User: The target is the DNA/RNA-binding protein Alba-like domain-containing protein from Trichomonas vaginalis.

Target sequence: MEVVNVKQHTQMKTLIEYCEKRIDSDNSPGITIVGEEKAVNKAISIAEILKNKYSLIETTTLEESVAKNEPKLTIYLKKTQNSK

Starting antibody Fv: VH: QVQLVQSGAEVKKPGASVKVSCKASGYNFDDANLSWVRQAPGQGIEWMGWIILGLDFTNYAQKVQGRVTMTTDRSTSTAYMDLRSLRSDDTAVYYCARRFAGRDKRKKKYILVMVWGQGTTVTVSS VL: DVVMTQSPLSLPVTLGQPASISCRSSQSLLDLLGQNSLNWFQQRPGQSPRRLIYKASNRLSGVPDRFSGSGSGTDFTLKISRVEAEDVGFYYCMQDLQDPYTFGGGTKVEIK

A model of the two together, with the target as the first chain:
């Protein structure tokens, strides 16, 4: 599953379009969104936008950076096995 | 600490509109997903939609599609939910809510939590 | 949409006695990591909802040990080992596996 690392300053529209192209590709199982620190909000929002357009199951994990004491959020978005 | 503070109670007549505000504080406003839900008296919680704060991305529940508009004002860190053509069955407490990575002090790790506003009572009566 | 069904709708309980609330989903809530995307919320009279339990069984910080969640797949239970006066209110399950997030109809807990 392809990983997209979200940066706080990257435009959300650019990230969404990239993710859509990857999800739309043949045989794509879905996409993984990673956001760290202040990019966590953007990662959550991108995931909600993608779930609005695609049939996706969300799985989340959160880690803590020991050196920074900041969150790292990983969002797995898997296409459902149900075909149209 | 993250807080969502909503506007005060509203009493409206059928056919009118209501605009509920939700001001975010204690955390970054931009790029956050904010949901609106409502709870009719003696009923469960019903999702109405969400907006991405600071952008024009919205998603509305089918039941209210066409009657609801959600907007934001970045300068005041405030989100708005405008519900038009009010009916008596729109009488409810309206909440804003959002997810964020909060720290679980006991387990000393981050978890995704949901923070709710205090609610706004909207009464639609003749 | 994922349908969430709670029982009972009303649960009168004697102070200090246990309470048990059931929640059933129309489909499995297991995610890719085998965790259940099921939450329990408490709503005290006149207050906004507060999350008690996430991923079916994990208590949030500040939630008393008398609250516990169990279950997997489609069947879930919230238990209060000894009901206290402050536990009066509504309890809701909610799934966050897929959009739209959906809530159970609620269970009113009251002291008889």
């Amino acid at each position: 599953m392809e990983v997209v690392n979200v940066k706080q300053h990257t435009q959300m529209k650019t990230l969404i379009e990239y993710c859509e192209k990857r999800i739309d590709s043949d045989n794509s199982p879905g996409i993984t969104i990673v956001g760290e620190e202040k990019a966590v909000n953007k990662a959550i929002s991108i995931a909600e936008i993608l779930k609005n357009k695609y049939s996706l199951i969300e799985t989340t994990t959160l880690e803590e950076s020991v050196a920074k004491n900041e969150p790292k959020l990983t969002i797995y978005l898997k296409k459902t096995q149900n075909s149209k | 600490q993250v807080q969502l503070v909503q506007s005060g109670a509203e009493v409206k007549k059928p056919g009118a509109s209501v605009k509920v505000s939700c001001k975010a504080s204690g955390y970054n406003f931009d790029d956050a997903n904010l949901s609106w839900v409502r709870q009719a008296p003696g009923q469960g919680i019903e999702w109405m939609g969400w907006i991405i704060l600071g952008l024009d991305f919205t998603n509305y529940a089918q039941k209210v599609q066409g009657r609801v508009t959600m907007t934001t004002d970045r300068s005041t860190s405030t989100a708005y939910m405008d519900l038009r053509s009010l009916r008596s069955d729109d009488t409810a407490v309206y909440y804003c809510a959002r997810r964020f990575a909060g720290r679980d002090k006991r387990k000393k790790k981050y978890i995704l939590v949901m923070v709710w506003g205090q609610g706004t009572t909207v009464t639609v009566s003749s | 949409d994922v349908v969430m069904t709670q029982s009972p709708l009303s649960l009168p309980v004697t102070l200090g006695q246990p309470a048990s609330i059931s929640c059933r989903s129309s489909q499995s809530l297991l995610d890719l990591l085998g965790q259940n995307s099921l939450n329990w919320f408490q709503q005290r009279p006149g207050q906004s909802p507060r999350r008690l339990i996430y991923k079916a069984s994990n208590r949030l910080s500040g939630v008393p040990d008398r609250f516990s969640g169990s279950g997997s797949g489609t069947d879930f239970t919230l238990k209060i080992s000894r009901v206290e006066a402050e536990d009066v209110g509504f309890y809701y399950c909610m799934q966050d596996l897929q959009d739209p997030y959906t809530f159970g109809g609620g269970t009113k807990v009251e002291i008889k």

Reply: All structures and effects on binding here are a model's predictions, plausible perhaps, but not measured.

User: With each chain numbered sequentially, H: and L: marking heavy and light, and target residues unprefixed, what does H:Y110W do?

Reply: It is expected to help and becomes the running best. In CDR-H3, tryptophan keeps tyrosine's contacts with Leu62, Glu64, Glu70 and Pro71, but hydrogen-bonds to Glu64 instead of the Asn69 backbone. H:Arg103 also loses its bond to Asn69. The new ring may fit this patch better.

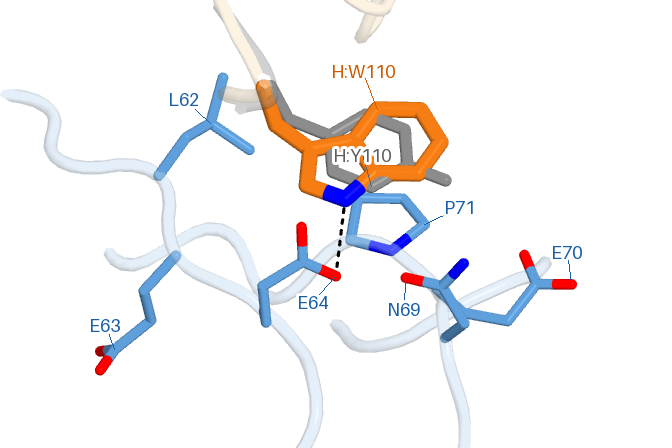
H:Y110W beside Leu62, Glu64 and Pro71, with the old side chain gray, the new one orange and target residues blue. Here and below, any dashes link polar atoms that lie close in one sampled model; the text counts only contacts that most of the models share.

User: What about H:I52T + H:R99N + L:L33M?

Reply: This variant ranks far lower. H:Thr52 keeps Ile49 but loses Met12 and Ser45, while H:Asn99 gives up the salt bridges to Glu48 and Glu58. L:Met33 adds Thr61. Removing a positive charge between acidic residues is a plausible cause, though no replacement is isolated.

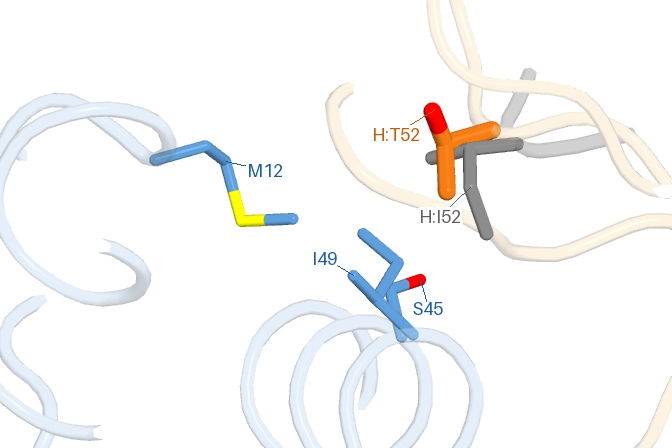
H:I52T with Met12, Ser45 and Ile49.

User: And L:Q98L?

Reply: The ranking hardly moves, so glutamine stays. In CDR-L3 it only grazes Leu56, whereas leucine rests against Ile57, with no evident benefit.

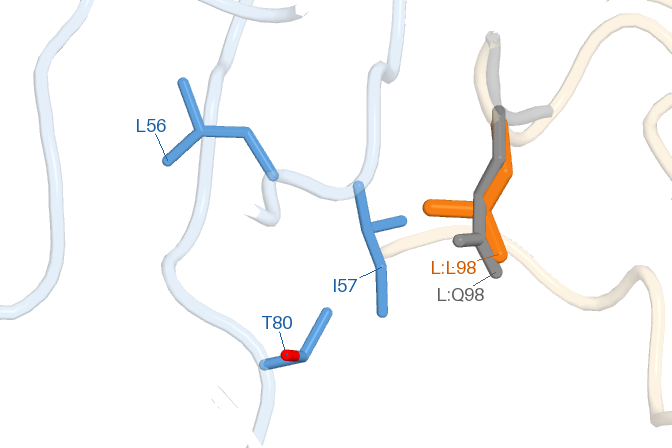
L:Q98L near Leu56 and Ile57.

User: How does H:A101P fare?

Reply: It ranks about level and is not kept. Proline retains this CDR-H3 position's contact with Pro71 and exchanges Leu62 for Val40, apparently an even hydrophobic trade.

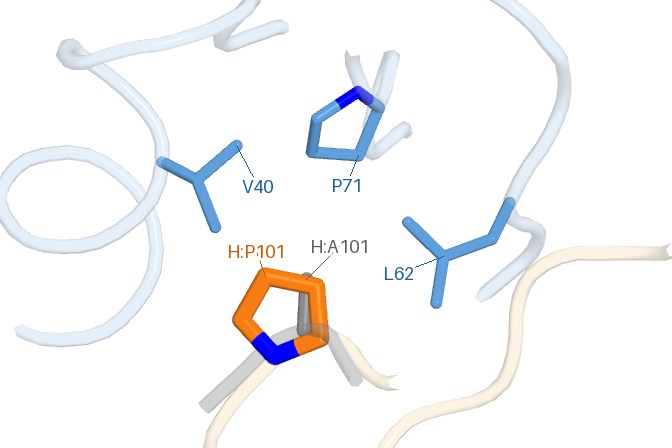
H:A101P among Val40, Leu62 and Pro71.

User: What does L:L32S do?

Reply: Predicted binding is about the same, so leucine remains in CDR-L1. Serine keeps the backbone hydrogen bond to Thr59 and the contact with Lys78. An added hydrogen bond to Thr59 may offset lost packing against Thr59 and Tyr76.

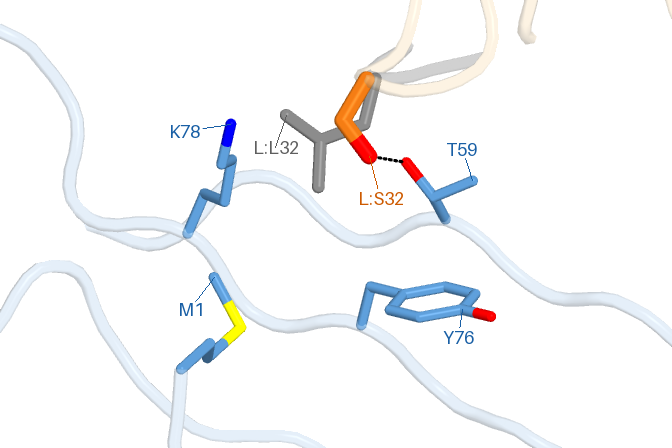
L:L32S with Thr59, Tyr76 and Lys78.

User: And H:R103Y?

Reply: It is expected neither to help nor to hurt, and is set aside. The arginine in CDR-H3 forms a salt bridge with Glu64, while tyrosine finds no lasting partner, suggesting that the bridge is dispensable.

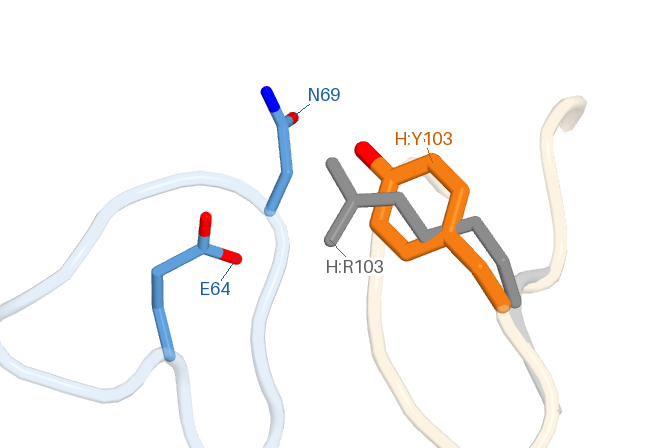
H:R103Y near Glu64 and Asn69.

User: What happens with L:Y101R?

Reply: The rank is essentially unchanged, and tyrosine stays. Its hydrogen bonds from CDR-L3 to Glu48 and Lys51 give way to a salt bridge with Glu48. Arginine also sits near the positive Lys51, so attraction and repulsion may cancel.

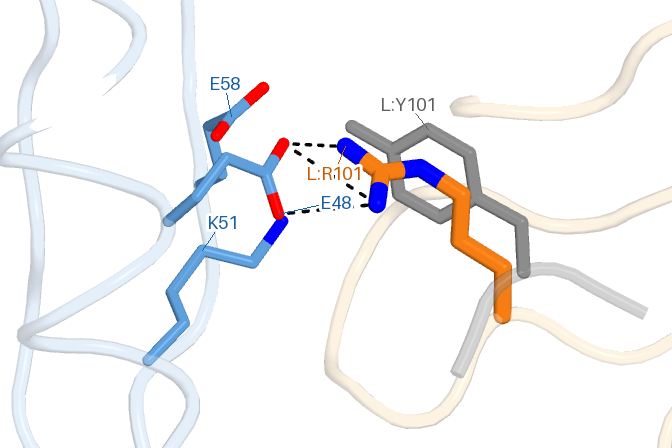
L:Y101R with Glu48, Lys51 and Glu58.

User: And L:Y101H at the same position?

Reply: This too ranks alongside the running best without displacing it. Histidine scarcely reaches Glu48 and Lys51, so tyrosine's hydrogen bonds seem to contribute little.

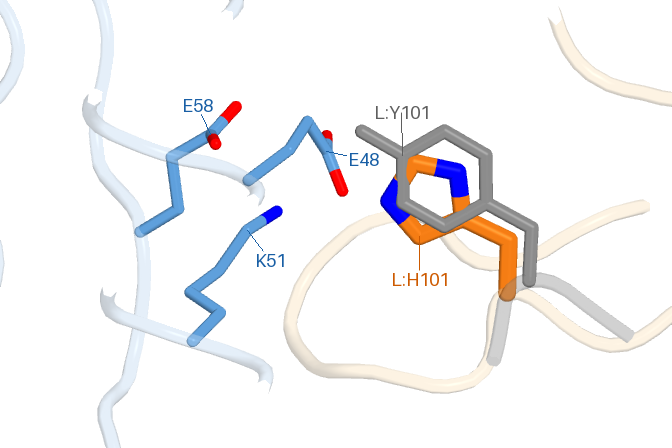
L:Y101H with Glu48, Lys51 and Glu58.

User: What about H:N59W?

Reply: It is a comparable predicted binder and is not adopted. Either CDR-H2 residue touches and hydrogen-bonds to Asn52, and the larger ring finds no new partner.

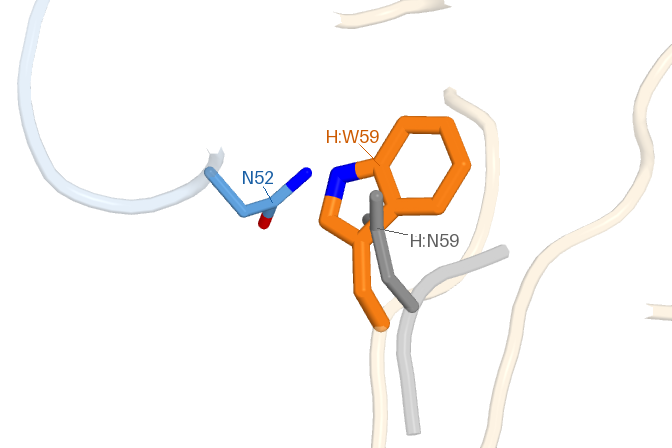
H:N59W beside Asn52.

User: How does H:F29L + H:A32V + H:F57Y compare?

Reply: It is a better predicted binder, and all three replacements carry forward. In CDR-H1, H:Val32 settles against Asn41, which alanine only brushed, while position 29 makes no stable target contact either way. In CDR-H2, H:Tyr57 keeps Ile16 and Ile49. Elsewhere, H:Arg99 gains contact with Ile44 and L:Lys55 loses its bond to the Thr60 backbone. Snugger packing against the target's helical face may explain the gain, but the credit cannot be divided.

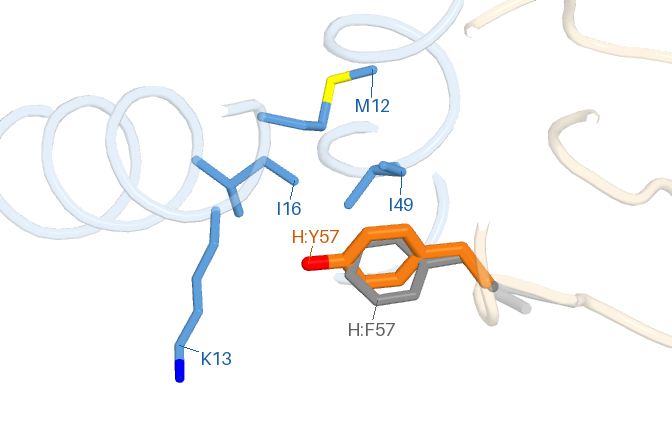
H:F57Y with Met12, Ile16 and Ile49.

User: What does H:D31E change?

Reply: Very little in rank, so aspartate stays. Glutamate preserves the Lys42 salt bridge, the Met12 contact and the backbone hydrogen bond to Ser45. Either length of acidic side chain appears to suit this CDR-H1 site.

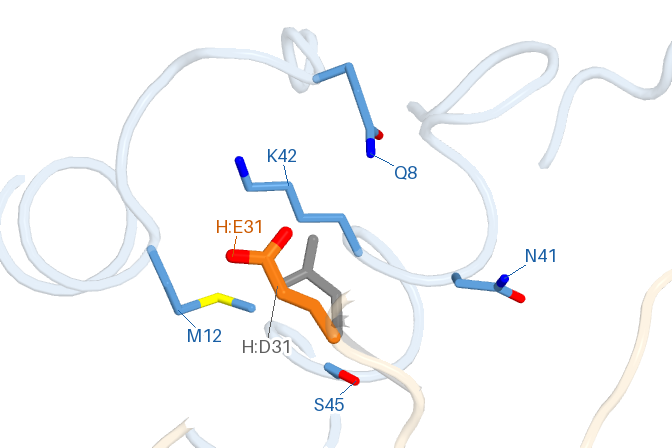
H:D31E near Met12, Lys42 and Ser45.

User: And H:V32R + H:L55W + H:Y57W?

Reply: Together they are expected to hurt greatly. H:Arg32 still meets Asn41, H:Trp55 still meets Met12, and H:Trp57 adds Lys13 to Ile16 and Ile49. These contacts do not explain the drop, although all the new side chains are bulkier and might crowd the interface.

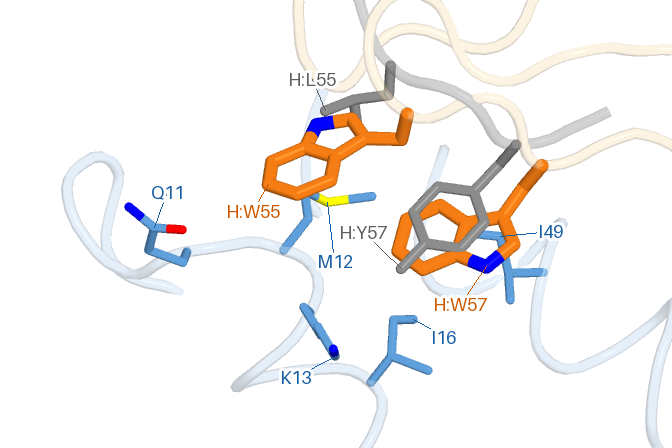
H:Y57W and H:L55W with Met12, Lys13, Ile16 and Ile49.

User: What about H:D31T + L:D31F + L:Y101D?

Reply: That is a far poorer predicted binder. H:Thr31 loses the Lys42 salt bridge and the Met12 contact. L:Phe31 gains Ile57 and Lys78, but neighboring L:Leu32 loses its hold on Thr59, including the backbone hydrogen bond. L:Asp101 drops tyrosine's hydrogen bonds. Histidine did that harmlessly, so the other losses, or the added negative charge near Glu48, are likelier causes.

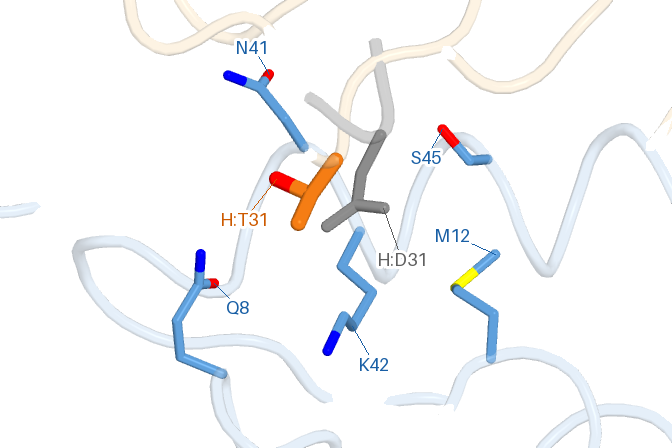
H:D31T near Met12, Lys42 and Ser45.

User: How does H:W110F fare?

Reply: It ranks higher and becomes the running best. Phenylalanine lies against Leu62, Glu64, Glu70 and Pro71, without tryptophan's Asn69 contact or its hydrogen bonds to Glu64 and the Glu70 backbone. H:Arg103 regains its bond to Asn69, and H:Asp30 gains bonds to Gln8 and Asn41. Since tyrosine and tryptophan both hydrogen-bond here, ring fit seems to matter more than polar groups, though the gains elsewhere may contribute.

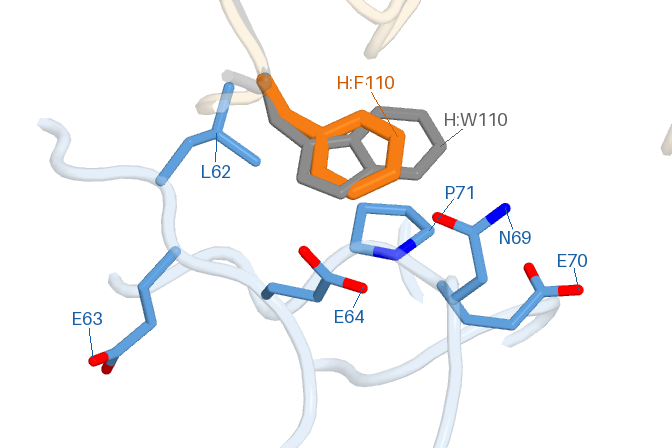
H:W110F beside Leu62, Glu64, Glu70 and Pro71.

User: And H:N33I + H:Y57F + L:Q98M?

Reply: The variant ranks far below the running best. H:Ile33 keeps Glu48 but loses asparagine's packing and backbone hydrogen bond with Ser45. H:Phe57 keeps Ile49 but loses Met12 and Ile16, and H:Arg99 parts from Ile44. L:Met98 leans on Ile57, as leucine did without effect. This points toward the heavy-chain replacements, without separating them.

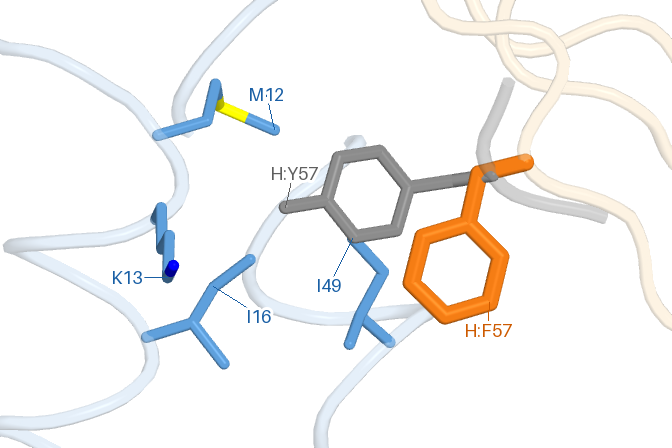
H:Y57F with Met12, Ile16 and Ile49.

User: What does H:D31Y + H:L55F + H:F110L do?

Reply: It is expected to hurt and is not kept. H:Tyr31 loses the Lys42 salt bridge and the Asn41 contact, and H:Leu110 no longer reaches Glu70. Hydrogen bonds from H:Asn28 to Lys38 and from H:Asp30 to Gln8 and Asn41 also disappear. H:Phe55 adds Ile16 and Ile49, apparently too little to compensate.

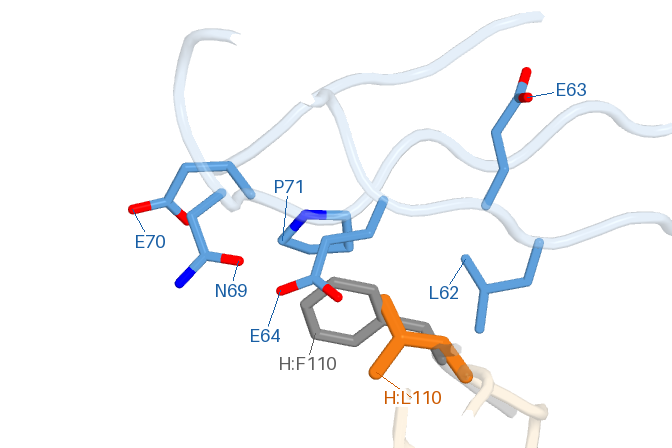
H:F110L beside Leu62, Glu64, Glu70 and Pro71.

User: Which design is best overall?

Reply: The one carrying H:F29L + H:A32V + H:F57Y + H:Y110F, a far better predicted binder than the start.

Its sequence: VH: QVQLVQSGAEVKKPGASVKVSCKASGYNLDDVNLSWVRQAPGQGIEWMGWIILGLDYTNYAQKVQGRVTMTTDRSTSTAYMDLRSLRSDDTAVYYCARRFAGRDKRKKKFILVMVWGQGTTVTVSS VL: DVVMTQSPLSLPVTLGQPASISCRSSQSLLDLLGQNSLNWFQQRPGQSPRRLIYKASNRLSGVPDRFSGSGSGTDFTLKISRVEAEDVGFYYCMQDLQDPYTFGGGTKVEIK

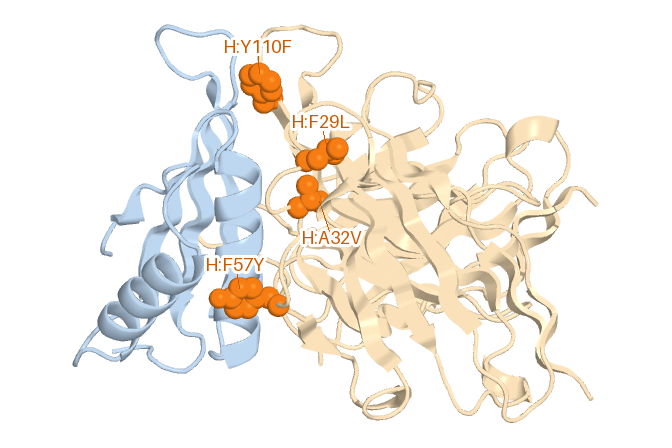
The final complex, with the target pale blue, the binder pale orange and side chains that differ from the start as orange spheres.

User: What does this target want from a binder?

Reply: The predictions favor an aromatic ring at H:110 against Leu62 and Pro71, preferably phenylalanine. This is the clearest lesson, because single replacements support it.

Evidence on the helical face comes mostly from combined replacements. It favors an acid at H:31 for Lys42, H:Asn33 beside Ser45, and H:Arg99 for Glu48 and Glu58. H:Ile52, H:Leu55 and H:Tyr57 cover the hydrophobic patch of Met12, Ile16 and Ile49, with the tyrosine favored together with H:Leu29 and H:Val32. The light chain holds a target strand through backbone hydrogen bonds from L:32 to Thr59 and from L:97 to Glu58.

H:59, H:101, H:103, L:98 and L:101 tolerate the single replacements tried, without gain. The predictions argue against combinations that remove the salt bridges at H:31 or H:99, disturb backbone bonds to Ser45 or Thr59, or put very bulky residues at H:32, H:55 and H:57 together.